Minibinder designs against an archaeal DUF4406 domain-containing protein

Target sequence: MKSVFLAGSRKFFDDIEKSVLVLKNNNINVATAGKWDNTQEDSLESEKSALLRAFKEIDRSDIVYIYAVEGHIGKTVAMEIAYAYARKKELIALHEIEDFSAQALISKVIDISELVEYCK

Starting binder sequence: QSEAEEIEAMSADELKEVLKEFIENNRDLFPEEFLENIDLDKQSEEFLRGAVFPISVMREYAAEEGGEDVSQEELEIITKAAVAHYIQFVLSQ

The predicted pose of the binder on its target:
């Protein structure tokens, strides 16, 4: 059974949390970079902390799944993709990534229900 | 003073110097087309800073965390490759 690191912009937080529950309810190990807190302003320190947590969880995962509605990603997700690719993790996305350089690193584009079947 | 604070304080010339050094020391990680077309003087300070930041983050990760399933030396190689991918992503905008 394959484990998943689920990545995505904070603007998709509610959908990401629902997707985490779907994966967990299907007995799939899933991790995220941690809690999203809308009360904090973005800073280099908070971005650094989130990336360090993400890299650690990516190291422990088989799949990095990019929850990017309409292919929208930010700088943090782009770094997570680059790291996952360098670690030779399987990169899968909800939608085709808008940026061609990032999309070139994606091996599959499937939704959450398809991901559940793929991880079994 | 944290490395993040140092990067925030760097001038555009200092940021370009860091990027030039990384690219030259790691040319094998970049496509020739990227190397032929890169012009750091045409990049905004914001984009230059955005490209330098991951160099420090990934260097710190390799030095302090050490992967459970890879050696520290292997993690350094992996982080350099990841930084190279990210630099291409940011500076191709």
């Amino acid at each position: 059974m394959k484990s998943v690191f689920l990545a995505g912009s904070r603007k998709f937080f509610d959908d990401i949390e629902k997707s985490v529950l779907v994966l967990k309810n299907n007995n799939i190990n899933v991790a995220t970079a941690g809690k999203w807190d809308n009360t904090q302003e973005d800073s280099l320190e908070s971005e650094k902390s989130a990336l360090l947590r993400a890299f650690k969880e990516i190291d422990r995962s088989d799949i990095v799944y990019i929850y990017a509605v309409e292919g929208h990603i930010g700088k943090t997700v782009a770094m997570e993709i680059a790291y996952a690719y360098a670690r030779k993790k399987e990169l899968i996305a909800l939608h085709e990534i808008e940026d061609f350089s990032a999309q070139a690193l994606i091996s599959k584009v499937i939704d959450i229900s398809e991901l559940v079947e793929y991880c079994k | 003073q944290s490395e993040a604070e140092e990067i925030e304080a760097m001038s555009a010339d200092e940021l370009k110097e860091v990027l030039k050094e990384f690219i030259e020391n790691n040319r094998d990680l970049f496509p020739e087309e990227f190397l032929e077309n890169i012009d750091l003087d045409k990049q905004s300070e914001e984009f230059l800073r955005g490209a330098v930041f991951p160099i420090s983050v990934m260097r710190e990760y390799a030095a302090e965390e050490g992967g459970e399933d890879v050696s520290q030396e292997e993690l350094e190689i992996i982080t350099k490759a990841a930084v190279a991918h990210y630099i291409q992503f940011v500076l191709s905008q």

Every structure and binding effect described here is a computational prediction, not a measurement.

1. Variant H85→Y gives a predicted loss in affinity relative to the starting design. In the binder's fifth helix, H85 rests against target A82 and Y85. Tyrosine keeps an aromatic ring but is longer, and may fit less well beside the target's own tyrosine. The variant cannot be placed reliably on the target, so its contacts are unknown. The starting sequence remains the working design.

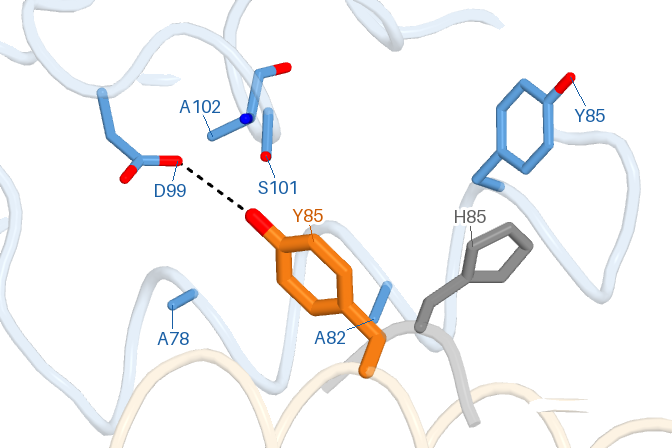
H85→Y near target A82 and Y85, with the old side chain in gray, the new one in orange and target residues in blue. These views use one predicted model apiece and draw its polar contacts as dashes; the text counts only contacts that most of the models share.

2. With D69→S, the binder likely ranks far below the working design. D69 lies in the loop between the fourth and fifth helices and forms a salt bridge with target R87. Serine is short and neutral, so it cannot supply that charge pairing. No dependable binding position emerges, which suggests that the bridge helps hold this loop against the target. D69 stays.

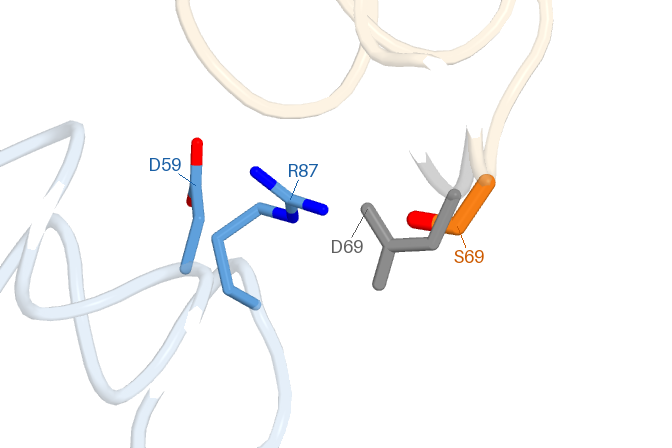
D69→S with target D59 and R87.

3. Mutant Y86→R shows greatly diminished binding in the prediction. Binder Y86, in the fifth helix, lies against target A78 and M79, both nonpolar. Arginine replaces a broad ring with a flexible, positively charged chain, probably a poor match for a surface that offers little to compensate for burying a charge. The modelled complex is uncertain, and the mutation is dropped.

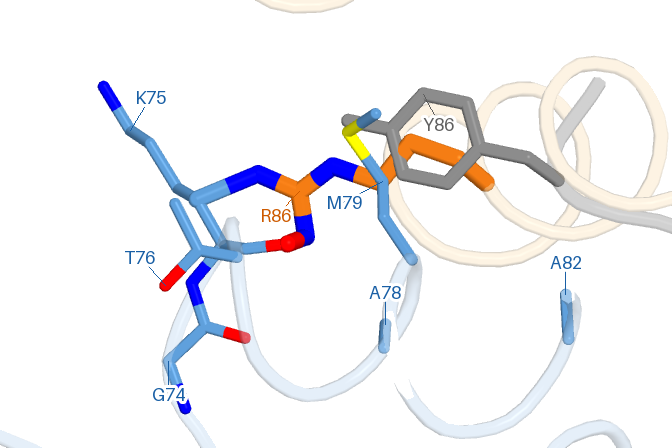
Y86→R with target residues including K75, A78, M79 and A82.

4. Against the target, the Q93→R form is predicted to perform far worse than the working design. Q93, the binder's last residue, makes a hydrogen bond to target D99. Arginine could in principle form a salt bridge with that aspartate, but the variant has no reliable placement in which to look for one. The original contact does not explain so large a drop, and an opposite charge nearby is evidently no guarantee of improvement. Q93 is retained.

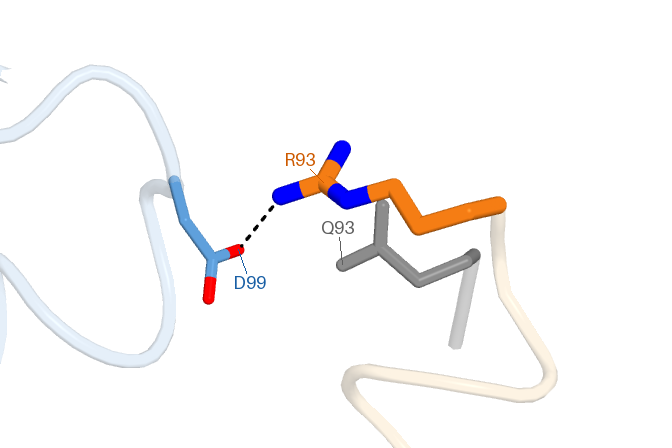
Q93→R with target D99.

5. Variant F53→M brings a large predicted loss in affinity. F53 projects from the binder's fourth helix onto target L44, E47 and K48. Methionine is also hydrophobic, but it lacks the flat, rigid face that can cover a leucine and the carbon stretches of charged side chains. The variant's position on the target is unresolved, and the likely lesson is that shape matters here as well as hydrophobicity. The working design keeps F53.

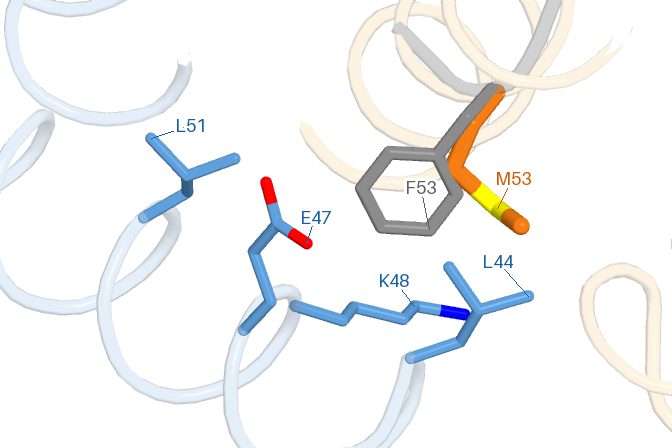
F53→M laid onto the earlier design's pose, with target L44, E47, K48 and L51.

6. With E5→M, the binder is expected to rank far below the working design. E5, in the first helix, sits close to target E45, and replacing it with a neutral residue should remove the repulsion between like charges. Yet the variant yields no trustworthy complex, and the contacts do not account for the result. The glutamate may matter to the binder's own helix, since acidic residues tend to stabilize a helix near its N-terminus. E5 stays.

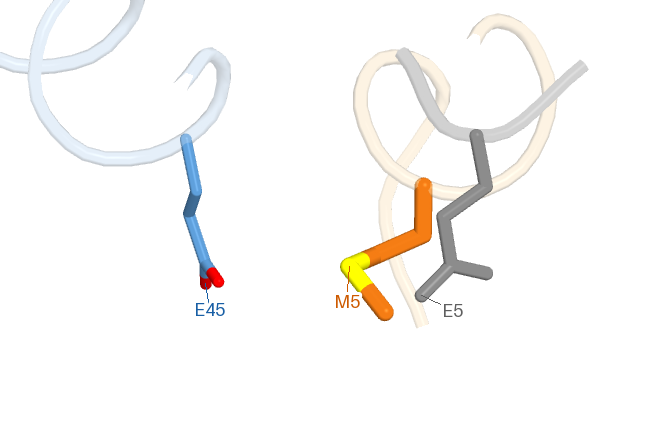
E5→M with target E45.

7. Mutant F89→S has sharply diminished predicted binding. Near the end of the fifth helix, binder F89 spans target I73, A78, D99 and A102. Serine is too small and polar to cover this mostly nonpolar patch, and it is also less favorable in a helix. The variant finds no clear position on the target, consistent with the ring acting as an anchor. The mutation is not carried forward.

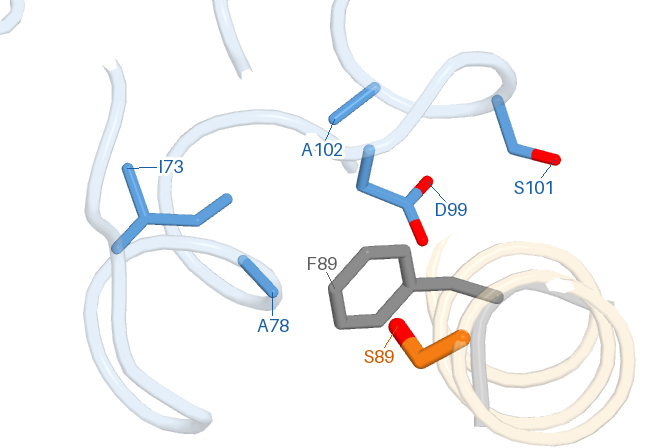
F89→S laid onto the earlier design's pose, with target I73, A78, D99, S101 and A102.

8. Against the target, the I55→L form performs worse than the working design in the prediction. Binder I55 belongs to the fourth helix but has no persistent contact with the target. Leucine has the same size with a different branch point, so any effect probably comes through the binder's internal packing. The variant's placement is uncertain, and no interface contact explains the loss. I55 is kept.

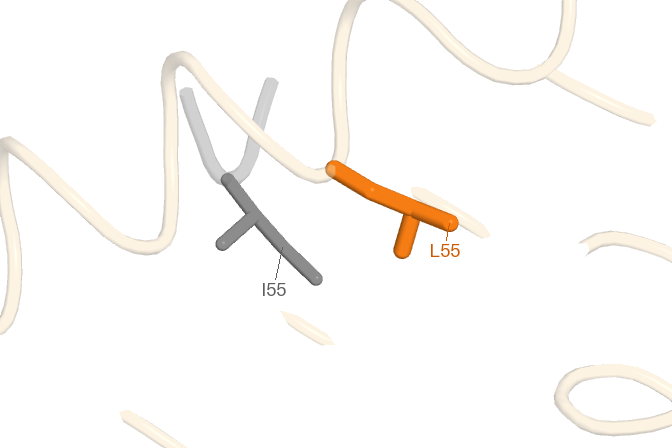
I55→L, with no target residue close enough to be drawn.

9. Variant E60→W leads to a large drop in predicted affinity. E60, in the binder's fourth helix, lies along target K48 and forms a salt bridge with it. Tryptophan offers more nonpolar surface but has no charge to pair with the lysine. The model does not settle on a binding position, and the missing bridge and added bulk are both plausible causes. The working design is unchanged.

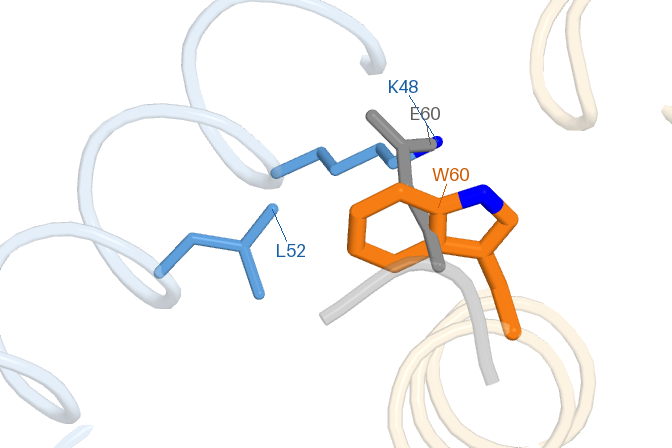
E60→W with target K48 and L52.

10. With Y61→L, the binder likely falls far below the working design. The ring of Y61, in the fourth helix, contacts target L52, F55 and K56, and the residue also hydrogen bonds to target D59 and the backbone of K56. Leucine preserves some hydrophobic character but has neither the reach nor the hydroxyl. No reliable complex results, and the mutation cannot separate the value of the ring from that of the hydrogen bonds. Y61 stays.

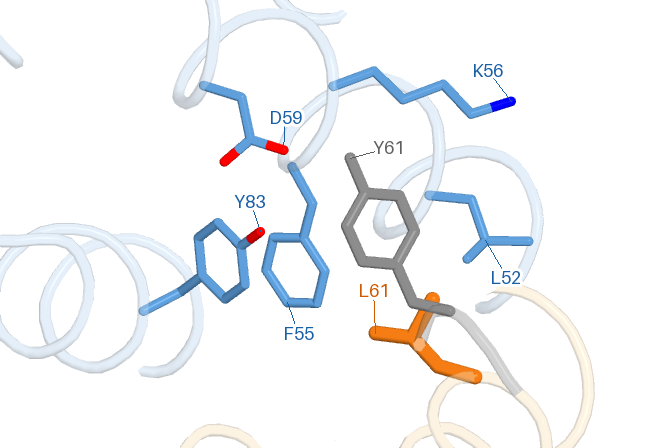
Y61→L with target L52, F55, K56, D59 and Y83.

11. Mutant V70→W shows strongly diminished binding in the model. Binder V70 follows D69 in the loop and only grazes target R87. Tryptophan can stack against arginine, but the variant's placement is too uncertain to show such a contact. The large ring may instead distort the loop or disturb the neighboring salt bridge. The starting sequence is still the working design.

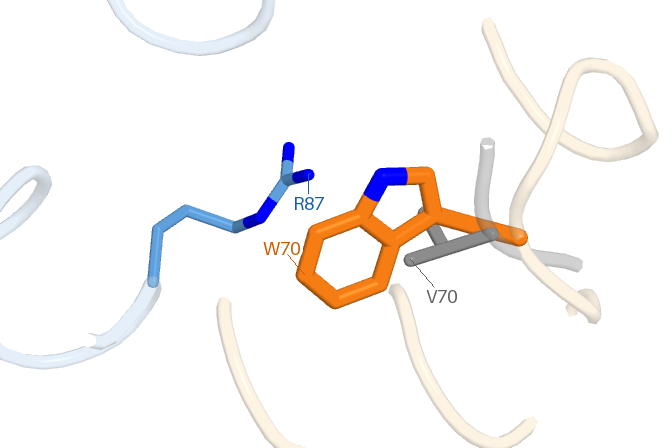
V70→W laid onto the earlier design's pose, with target R87.

12. Against the target, the I87→L form is predicted to perform better than the working design. Neither side chain at this position in the binder's fifth helix makes a lasting target contact, and the differences appear elsewhere. Binder F53 gains contact with target L51, while binder F89 gains A82 and S101 and moves off D99. Leucine generally suits helices better than isoleucine, and here it may adjust the binder's packing so that both rings seat more fully. The I87→L variant becomes the working design.

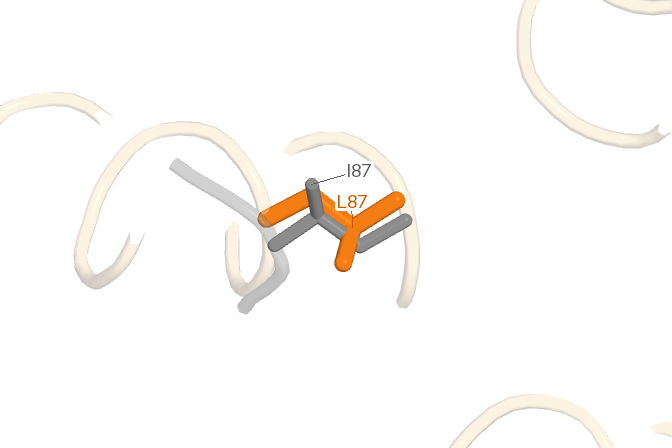
I87→L, with no target residue close enough to be drawn.

13. Variant P54→F gives a large predicted gain in affinity over the working design. In the fourth helix, binder P54 touches only target M79, whereas phenylalanine keeps that contact and also reaches target F55. Further along the helix, binder Y61 adds a hydrogen bond to the backbone of target F55, and binder E65 comes against target K56. The ring probably fills hydrophobic space that proline leaves open. Removing proline also restores a backbone NH and may make the helix more regular, though the two effects cannot be told apart here. The working design now carries P54→F/I87→L.

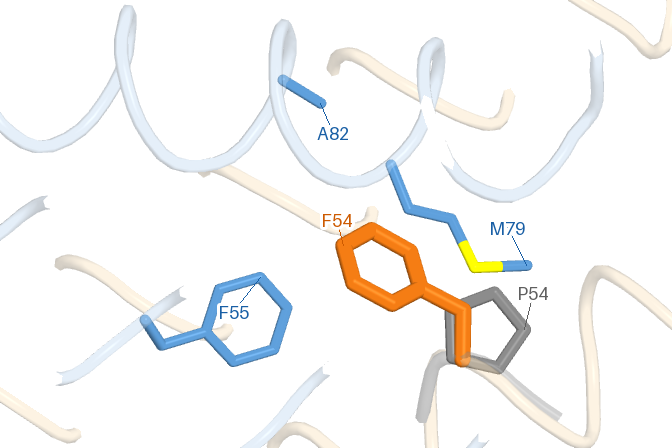
P54→F with target F55, M79 and A82.

14. With E8→R, the binder likely ranks alongside the working design. E8, in the first helix, rests against target L44, while arginine only brushes it. The contact between binder E65 and target K56 also disappears. Since both changes and a charge reversal leave the outcome about level, these contacts seem to contribute little, although arginine could be compensating in some unseen way. E8 is retained.

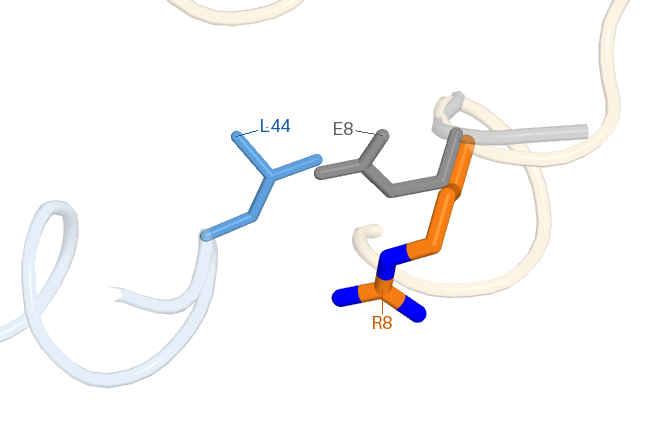
E8→R with target L44.

15. Mutant A81→Y has its predicted binding preserved at about the level of the working design. Binder A81, in the fifth helix, makes only glancing contact with target A86, and the same is true of tyrosine. The position appears to have room for a large side chain without offering it a surface to bury against. A81 stays.

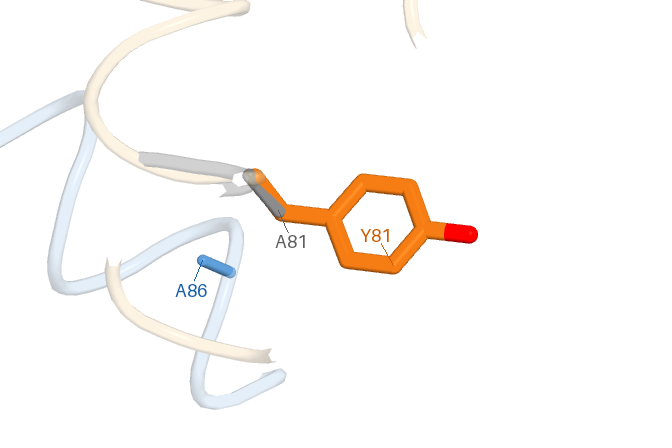
A81→Y with target A86.

16. Against the target, the E60→W form, now built on P54→F/I87→L, is expected to perform far worse than the working design. This time the contacts can be read: tryptophan lies against target K48 and L52, but the salt bridge to K48 is gone. Binder Y61 also loses its hydrogen bonds to the backbone of target F55 and K56. The added nonpolar contact apparently cannot make up for the lost charge pair and the disturbance to the neighboring tyrosine. This agrees with design 9, and E60 is kept.

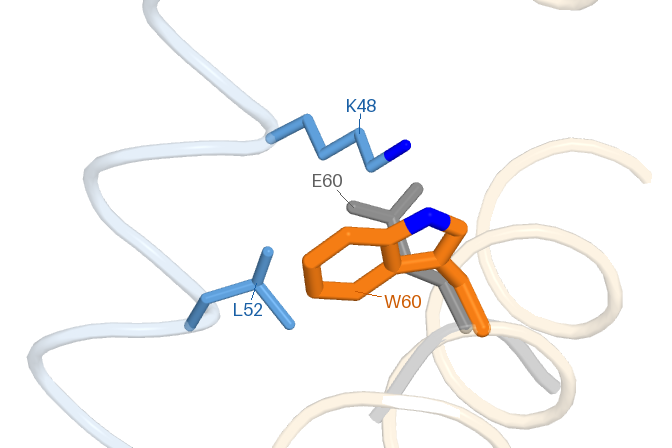
E60→W with target K48 and L52.

The best design overall is design 13, which carries P54→F/I87→L. It is predicted to bind far better than the starting design, and its interface is modelled with confidence.

Final binder sequence: QSEAEEIEAMSADELKEVLKEFIENNRDLFPEEFLENIDLDKQSEEFLRGAVFFISVMREYAAEEGGEDVSQEELEIITKAAVAHYLQFVLSQ

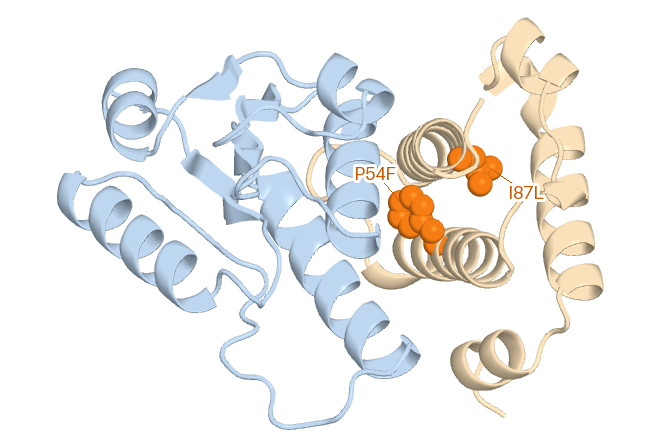
The whole final complex, with the target in pale blue, the binder in pale orange and the side chains that differ from the start as orange spheres.

The predictions favor a binder that lays aromatic side chains from two helices across the target's nonpolar helical surface. From the fourth helix, F53 covers target L44, E47, K48 and L51, F54 meets F55 and M79, and Y61 combines ring contacts with hydrogen bonds to target D59 and the nearby backbone. From the fifth, Y86 covers target A78 and M79, and F89 sits among A78, I81, A82, S101, A102 and L105. Binder V57, M58, I78 and A82 add nonpolar contacts around these, though none is tested by mutation, and position 85 favors histidine over tyrosine.

Around this core, the predictions favor acidic residues facing the target's basic ones, especially binder E60 with K48 and binder D69 with R87. The final model also pairs binder E46 with target K75 and binder E65 with target K56. Away from the interface, the preference is for leucine at 87 and isoleucine at 55, while positions 8 and 81 tolerate the substitutions tried.

The changes to avoid, on these predictions, are replacing the aromatic anchors with smaller, more flexible or charged side chains, leaving proline at 54, giving up the acids at 60 and 69, and placing tryptophan at 70. Binder E5 and Q93 are also favored over methionine and arginine, respectively, for reasons the contacts leave unclear.